# Reading a Minibinder's Interface on a ParE-like Toxin, Edit by Edit

The target here is a ParE-like toxin domain-containing protein from bacteria. ParE toxins are best known as the toxic halves of bacterial toxin-antitoxin pairs. The binder is an 82-residue minibinder, changed one edit at a time, with each edit tried on the best design so far.

Everything below, structures and outcomes alike, was computed rather than measured: a structure prediction model scored each interface, and those scores decided every call about binding. Whether any of these designs binds in a test tube is unknown.

Target sequence: MPKQVQDQTREAYRQFQENPSYPSLRFKKVHPQLPIYSARISNNYRAVGQLDGDTVIWFWVGSHAE

Starting binder sequence: SLFRQLLVSVLNEIAEKAGELGGIKKMSDADFEKLFRDFVKRNAKYLKNDPALHARLYASAKYIYEFARNHDGTFGVATQKQ

Co-folded model of the target and the binder:
């Protein structure tokens, strides 16, 4: 993963920790049953994770479909 | 929580096995099922007598494995507390 994307990922995680409701994060549930969420890293990248209580287990980073 | 600890642990094992194979897309469904069975055996003290926990863990691990195999991206585990 390019260094710029790695830096943007760390910044998105920092923003999430501060306030998961920041509009730029577009934090939203993406599975009808399981607590799977996505958050925007940049115009081209998003992260996906599973929410458990006050903790997100991030498991995937990849490009936006749009 | 015990669910979170177990999920992170099995996801790290999936990541390690995927790395040995050359990436998550090289991991077969049979590889995943064996890995999960072995994980359950090693964690029998938590999972043997708690079928709800076992089922919940499997559902999450299976979905995450399938998601990572079917999307072009990077699989890895990082936890973040709010």
């Amino acid at each position: 993963m390019p260094k710029q994307v790695q830096d943007q990922t760390r910044e998105a995680y920092r923003q999430f920790q501060e306030n998961p409701s920041y509009p730029s994060l577009r934090f939203k549930k993406v599975h009808p049953q399981l607590p799977i969420y996505s958050a925007r890293i940049s115009n081209n990248y998003r992260a996906v994770g599973q929410l458990d209580g006050d903790t997100v287990i991030w498991f995937w980073v990849g490009s936006h479909a749009e | 929580s015990l669910f979170r600890q177990l999920l992170v642990s099995v996801l790290n094992e999936i990541a390690e096995k995927a790395g040995e194979l050359g990436g998550i897309k090289k991991m077969s469904d049979a590889d995943f099922e064996k890995l999960f069975r072995d994980f359950v055996k090693r964690n029998a003290k938590y999972l043997k007598n708690d079928p709800a926990l076992h089922a919940r863990l499997y559902a999450s691990a299976k979905y995450i494995y399938e998601f990572a195999r079917n999307h072009d991206g990077t699989f890895g585990v990082a936890t973040q507390k709010q």

## How the starting design sat

The binder met the target with two helices and a pair of short strands. On helix 1, Leu7 and Val8 packed against the target's Ile57, while Arg4 paired with the acidic Asp52. Arg56, on helix 3, also formed a salt bridge with Asp52. Further along helix 3, Tyr63 rested on His31, Leu34 and Ile36, Ile64 on Phe59, and Phe67 on Val48, Phe59 and Trp60.

The binder's C-terminal strands lay beside a target strand. Thr74, Gly76, Ala78, Gln80 and Gln82 made backbone hydrogen bonds to Val61, Phe59, Trp58, Val56 and Asp54, in that order. This design was the first "current lead".

## Helix 3 and the C-terminal tail

The first mutant carried Ile64 to Met, in the middle of helix 3. Once this edit was in the sequence, affinity was predicted to be unchanged. Ile64 had packed on the target's Phe59; Met64 kept that contact and added Gln50. Elsewhere, a few contacts made by Tyr63, Gln80 and Gln82 disappeared. One nonpolar side chain had replaced another, which may be why little changed. The lead stayed as it was.

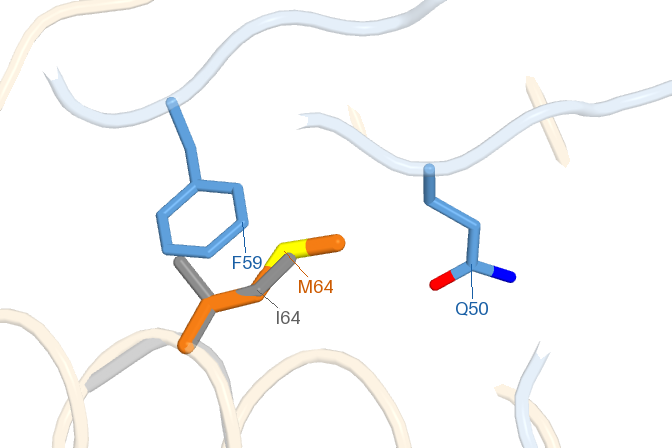
Ile64 to Met on the binder, near Gln50 and Phe59 of the target (old side chain gray, new one orange, target residues blue). Here and below, any dashes link polar atoms that lie close in one sampled model; the text follows the consensus of the predictions, so the two can differ.

Next came Gln82 to Ile, at the last residue of the chain. Gln82 to Ile on the binder: predicted binding up versus the current lead. Gln82 had packed on the target's Pro20 and formed a backbone hydrogen bond with Asp54. Ile82 kept both and also packed on Phe16 and the side of Asp54. A nonpolar side chain probably suits the surface around Phe16 and Pro20 better than a polar amide does. This edit was carried forward, and the mutant became the current lead.

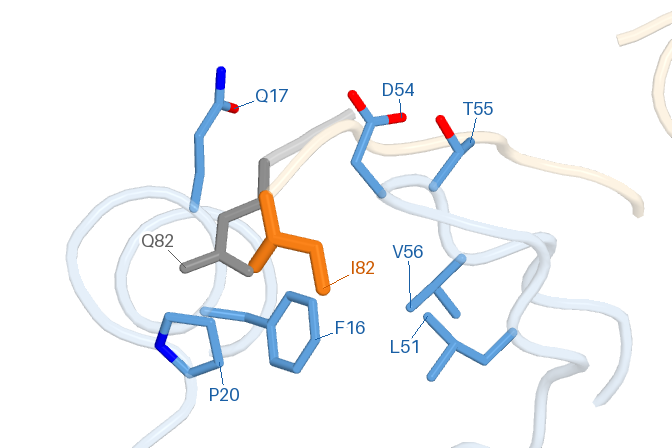
Gln82 to Ile on the binder, with Phe16, Pro20 and Asp54 among the target residues drawn.

Arg56 to Met removed a positive charge from helix 3. Computationally, the binder carrying it bound comparably to the current lead. Arg56 had formed a salt bridge with the target's Asp52, and Met56 had no steady contact with the target at all. Arg4 also paired with Asp52, so the second positive charge may have been partly redundant. The edit was not kept.

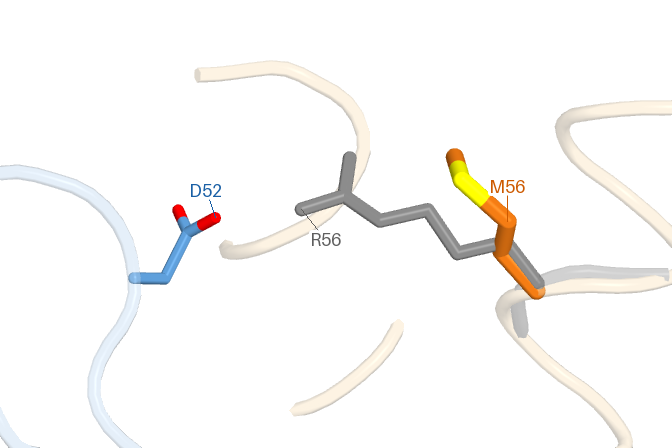
Arg56 to Met on the binder, near Asp52 of the target.

## Around the target's Trp60

Phe67 to Asp fell at helix 3's contact with the target's aromatic residues. With this edit in the sequence, affinity was predicted to be far lower. Phe67 had packed on Val48, Phe59 and Trp60. Asp67 gave up all that packing for a single hydrogen bond to Trp60. A small, charged side chain is a poor stand-in for an aromatic ring on a largely nonpolar patch, and that probably explains much of the drop. New contacts elsewhere, including a salt bridge from Arg4 to Asp54, did not make up for it. The lead was unchanged.

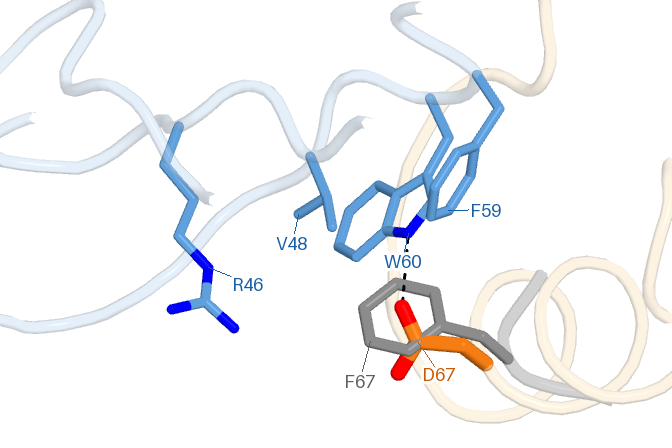
Phe67 to Asp on the binder, near Val48, Phe59 and Trp60 of the target.

The neighboring edit was Ala68 to Glu. Ala68 to Glu on the binder: predicted binding down versus the current lead. Ala68 had only brushed the target's Trp60, whereas Glu68 packed on it, so the mutant gained contact and still ranked lower. Placing a larger, charged side chain where a small nonpolar one had been is a plausible cause. Gln80 also lost its packing on Gln17. The edit was dropped.

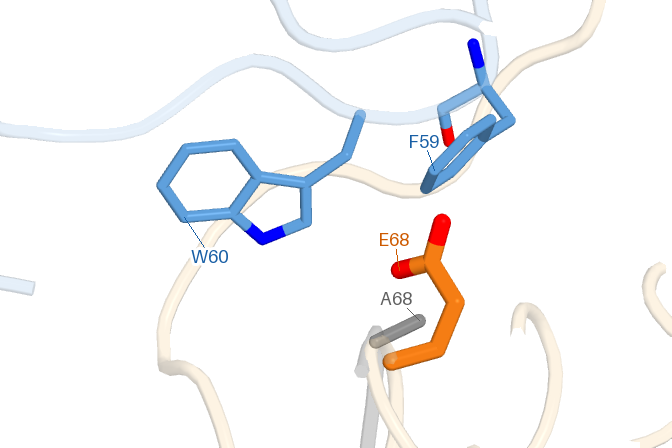
Ala68 to Glu on the binder, near Phe59 and Trp60 of the target.

## The second strand and the loop before the first

Ala78 to His sat in the middle of the binder's second strand. Computationally, the binder carrying it bound favorably compared with the current lead. Ala78 had contributed only a backbone hydrogen bond with the target's Trp58. His78 kept that bond, and its ring packed on both Tyr13 and Trp58. An aromatic ring between two aromatic neighbors is a likely source of the gain. This edit was carried forward, so the current lead now held both Ile82 and His78.

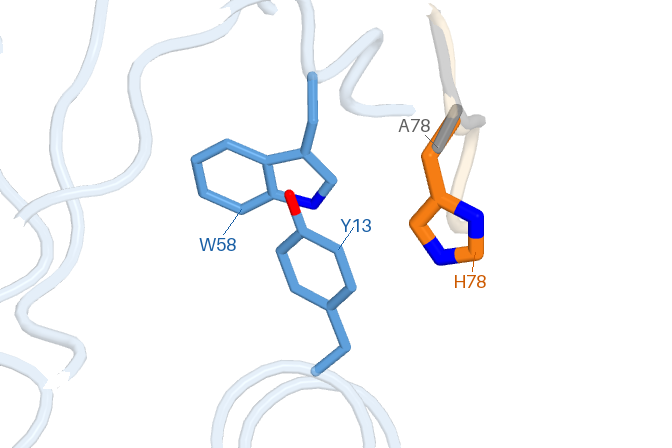
Ala78 to His on the binder, near Tyr13 and Trp58 of the target.

His71 to Asn changed the loop between helix 3 and the first strand. Once it was in place, affinity was predicted to be unchanged. In the lead, His71 packed on the target's Trp60 and Glu66; Asn71 kept Trp60 and let go of Glu66. Both side chains are polar, and the shorter one still reached the tryptophan, which may be why the swap cost nothing visible. The lead stood.

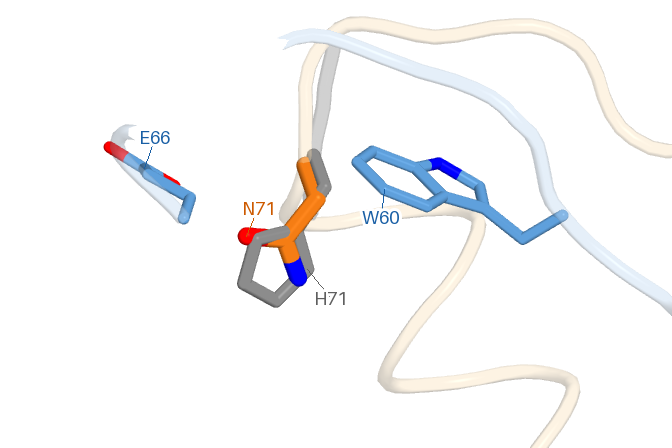
His71 to Asn on the binder, near Trp60 and Glu66 of the target.

Gln80 to Val returned to the second strand. Gln80 to Val on the binder: predicted binding flat versus the current lead. Gln80's side chain had hydrogen bonded to the target's Gln17, to Trp58 and to the backbone of Tyr13, while packing on Tyr13, Phe16 and Trp58. Val80 lost those side-chain hydrogen bonds but packed on the same three residues and on Gln17, and the backbone bond with Val56 remained. Nonpolar packing may have offset the lost polar contacts. The edit was not adopted.

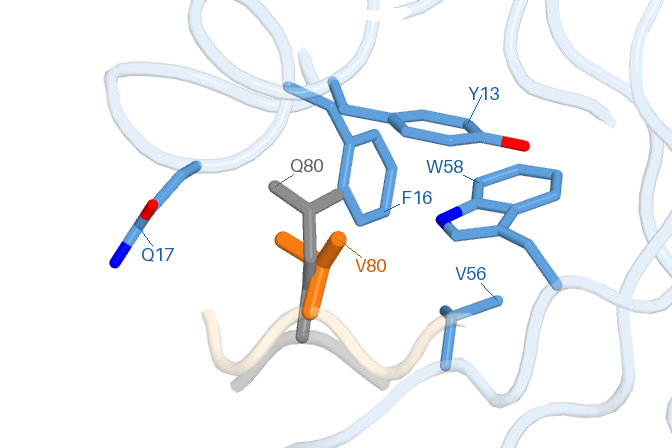
Gln80 to Val on the binder, near Tyr13, Phe16, Gln17, Val56 and Trp58 of the target.

## Tyr63 and Arg4

Tyr63 to Glu put a negative charge on helix 3. Computationally, the binder carrying it bound comparably to the current lead. Tyr63 had packed on the target's His31, Leu34 and Ile36. Glu63 kept the first two, lost Ile36 and gained a hydrogen bond to His31. That polar contact may have compensated for the missing ring. The lead was retained.

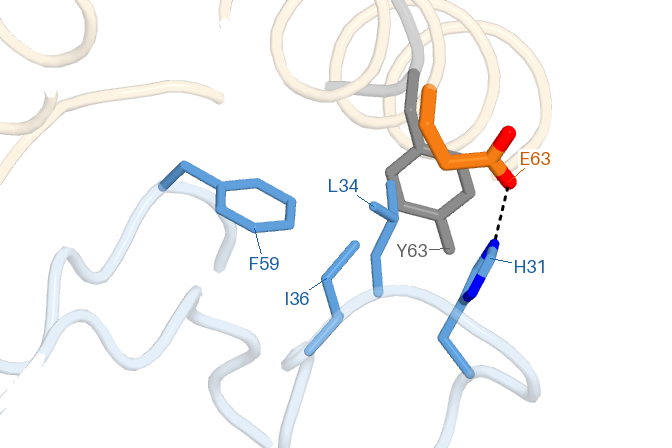
Tyr63 to Glu on the binder, near His31, Leu34 and Ile36 of the target.

Arg4 to Trp was an edit on helix 1. With Trp4 in the sequence, affinity was predicted to be lower. Arg4 had formed a salt bridge with the target's Asp52, hydrogen bonded to that residue's backbone, and packed on Asp52, Thr55 and Ile57. Trp4 preserved the packing but neither polar contact. Losing a positive charge beside an acidic residue is the likeliest reason. Arg4 stayed in the lead.

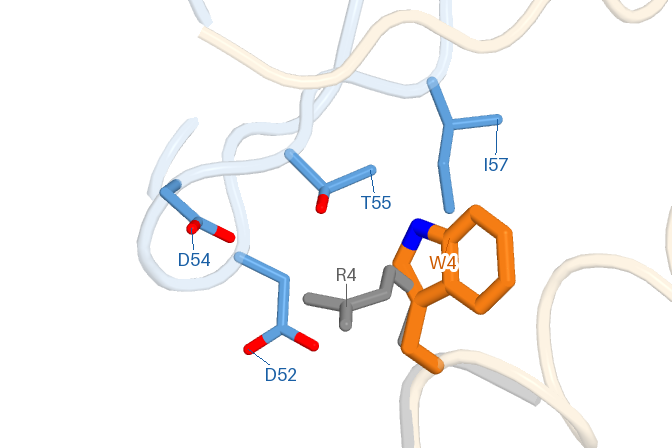
Arg4 to Trp on the binder, near Asp52, Thr55 and Ile57 of the target.

## The glycine turn and the nearby loop

Gly76 to Ile changed the loop joining the two strands. Gly76 to Ile on the binder: predicted binding down versus the current lead. Gly76 had made a backbone hydrogen bond with the target's Phe59. Ile76 kept it and added packing on Trp58, Phe59 and Trp60, so the contacts alone would have suggested a gain. A bulky side chain may simply fit badly where glycine had none. The edit was set aside.

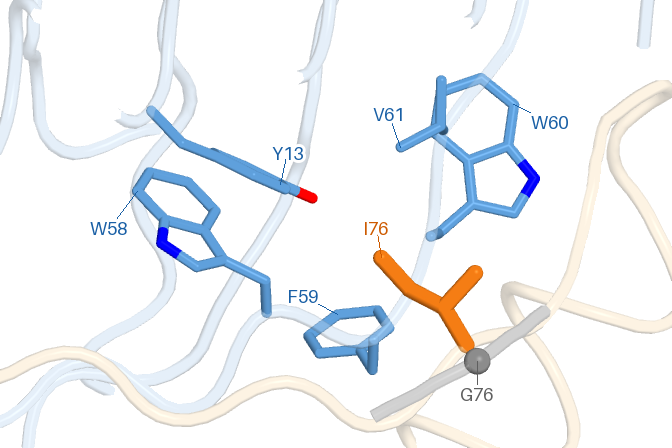
Gly76 to Ile on the binder, near Trp58, Phe59 and Trp60 of the target.

Asp72 to Met followed, in the loop before the first strand. Computationally, the binder carrying it bound comparably to the current lead. Asp72 had only grazed the target's Trp60, Gly62 and Ser63, and Met72 did the same. A side chain so lightly involved probably had little to lose or gain. The lead did not change.

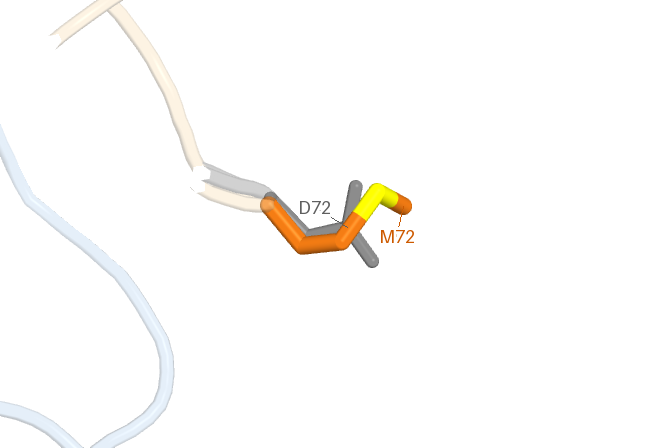
Asp72 to Met on the binder, with no target residue close enough to be drawn.

## Back to the helices

Tyr63 to Phe removed one hydroxyl group from helix 3. With this edit in the sequence, affinity was predicted to be unchanged. Phe63 packed on the target's His31, Leu34 and Ile36, exactly as Tyr63 had. The hydroxyl had no recorded bond to the target, so its loss would be expected to matter little. The lead kept Tyr63.

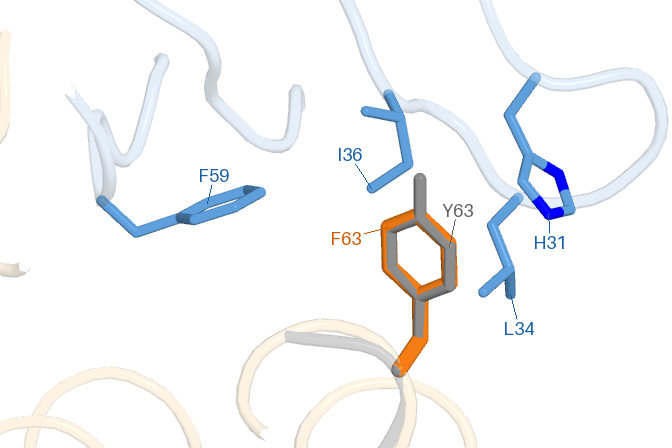
Tyr63 to Phe on the binder, near His31, Leu34 and Ile36 of the target.

Leu11 to Ser lay further along helix 1. Leu11 to Ser on the binder: predicted binding down versus the current lead. Leu11 had barely reached the target's Ile57, and Ser11 made no steady contact, while Tyr63 gained packing on Phe59. Such a minor loss hardly accounts for the drop. The leucine may matter more for packing within the binder itself, though the contacts cannot show that. The edit was rejected.

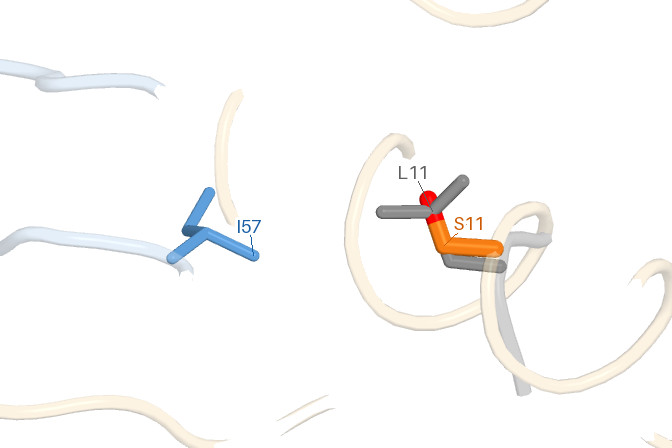
Leu11 to Ser on the binder, near Ile57 of the target.

Phe3 to Gly stripped the side chain from a residue near the start of helix 1. Computationally, the binder carrying it bound comparably to the current lead. Phe3 had packed on the target's Asp52, which Gly3 only skimmed. Ser1's hydrogen bond to Asp52 also went, along with the salt bridges from Arg4 and Arg56. That is a surprising amount to lose for no predicted cost, and the contacts do not explain it. Arg4 did keep its hydrogen bond to the backbone of Asp52. The lead carried on with Phe3.

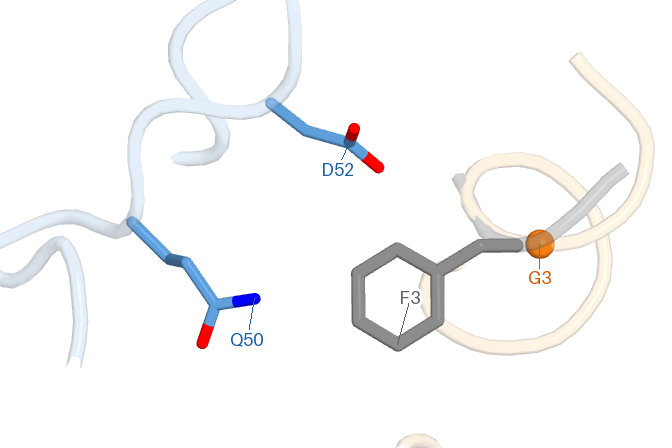
Phe3 to Gly on the binder, near Asp52 of the target.

## Along the strands and their turn

Thr74 to Val came in the first strand. With Val74 in the sequence, affinity was predicted to be unchanged. Thr74 had formed a backbone hydrogen bond with the target's Val61; Val74 retained it and packed on Met1. The two side chains are close in size, and the shared backbone bond may be this position's main contribution. The edit was not kept.

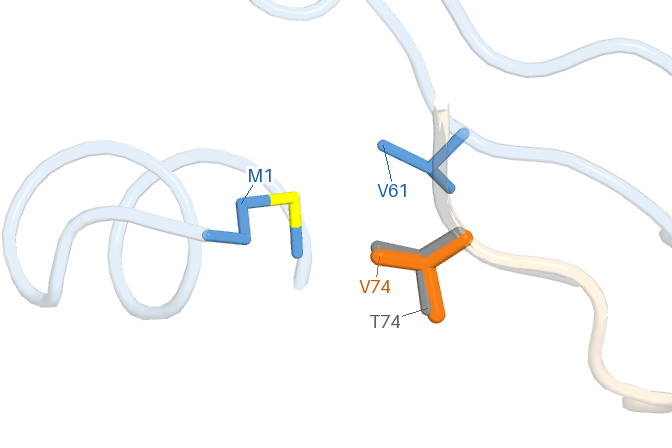
Thr74 to Val on the binder, near Met1 and Val61 of the target.

Lys81 to Leu was next, close to the end of the second strand. Lys81 to Leu on the binder: predicted binding flat versus the current lead. Lys81 had formed a salt bridge with the target's Asp54 and packed on it, and its backbone had hydrogen bonded to Gln17. Leu81 lost only the salt bridge. The contacts that remained may have been enough. Lys81 stayed.

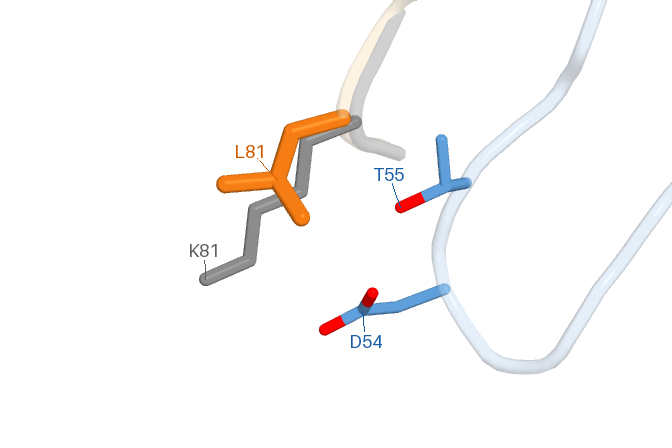
Lys81 to Leu on the binder, near Asp54 of the target.

Val77 to Trp enlarged a residue in the loop between the strands. Computationally, the binder carrying it bound far less favorably than the current lead. Val77 had lightly touched the target's Ile57 and Trp58, and Trp77 added no more than a light touch on Phe59. Meanwhile, Phe75 lost its packing on Phe59, Thr79 on Ile57, and His71 on Glu66. The much larger side chain probably disturbed its neighbors. The lead held.

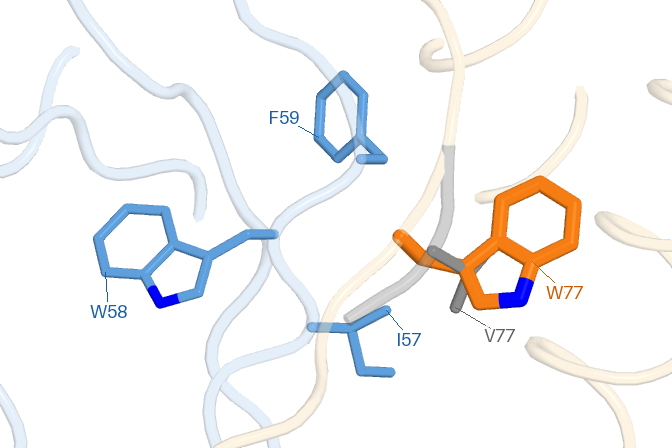
Val77 to Trp on the binder, near Ile57, Trp58 and Phe59 of the target.

Gly76 to Trp brought a second substitution to the glycine. Once it was in the sequence, affinity was predicted to be far lower. Trp76 kept the backbone hydrogen bond with the target's Phe59 and packed on Tyr13 and Val61. As with Ile76, new contacts came with a worse result, which again suggests that bulk is poorly tolerated here. The edit was discarded.

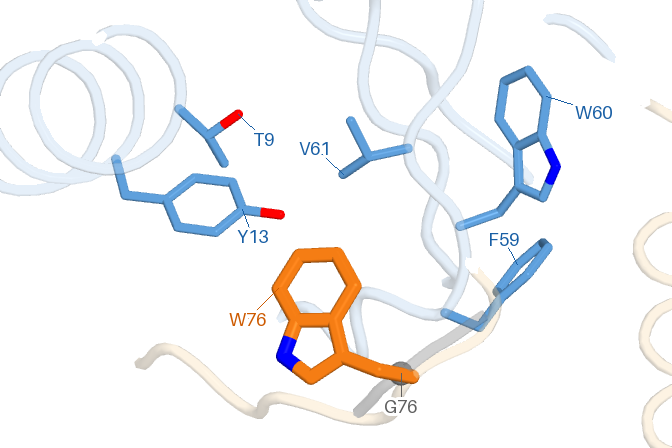
Gly76 to Trp on the binder, near Tyr13, Phe59 and Val61 of the target.

## The best design

The current lead at the close was the best design overall: the starting binder with Gln82 to Ile and Ala78 to His. It was predicted to bind far better than the start, and its modelled interface was a confident one.

Final binder sequence: SLFRQLLVSVLNEIAEKAGELGGIKKMSDADFEKLFRDFVKRNAKYLKNDPALHARLYASAKYIYEFARNHDGTFGVHTQKI

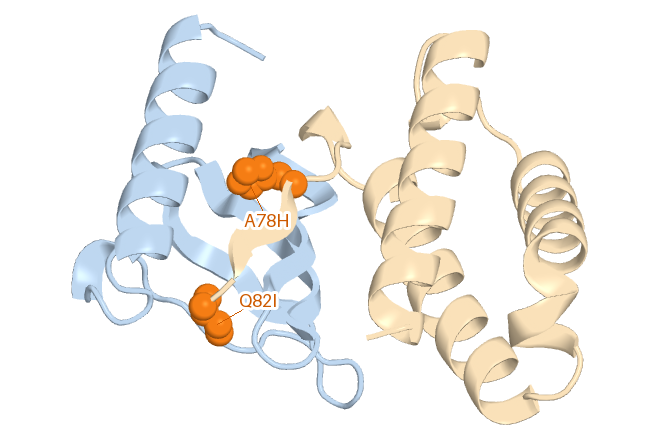
The whole final complex, target pale blue and binder pale orange, with the changed side chains, His78 and Ile82, as orange spheres.

## What this target wants from a binder

The predictions favor a binder strand laid beside the target strand from Asp54 to Val61, with side chains chosen to suit the neighbors on each side. At position 78, an aromatic ring that can meet Tyr13 and Trp58 was preferred to alanine. At the C-terminal residue, 82, a nonpolar side chain facing Phe16 and Pro20 was preferred to glutamine.

On helix 3, they favor an aromatic residue at 67, against Val48, Phe59 and Trp60, and advise against an acid there. Position 68 is better kept small and uncharged than changed to glutamate. On helix 1, Arg4 looks worth keeping near Asp52, though its salt bridge alone may not be what counts, since the Phe3 to Gly mutant lost that bridge at no predicted cost. Leu11 also seems worth keeping, for reasons the interface does not reveal.

The turn between the strands calls for restraint. Glycine at 76 was preferred to both isoleucine and tryptophan, and valine at 77 to tryptophan, even where the larger side chains touched more of the target. Extra contact is not a gain in itself.

Other positions appear more forgiving. The single changes tried at 3, 56, 64, 71, 72, 74, 80 and 81, and both changes at 63, left predicted binding about where it was. That makes them reasonable places to adjust other properties, within the kinds of side chain tested here.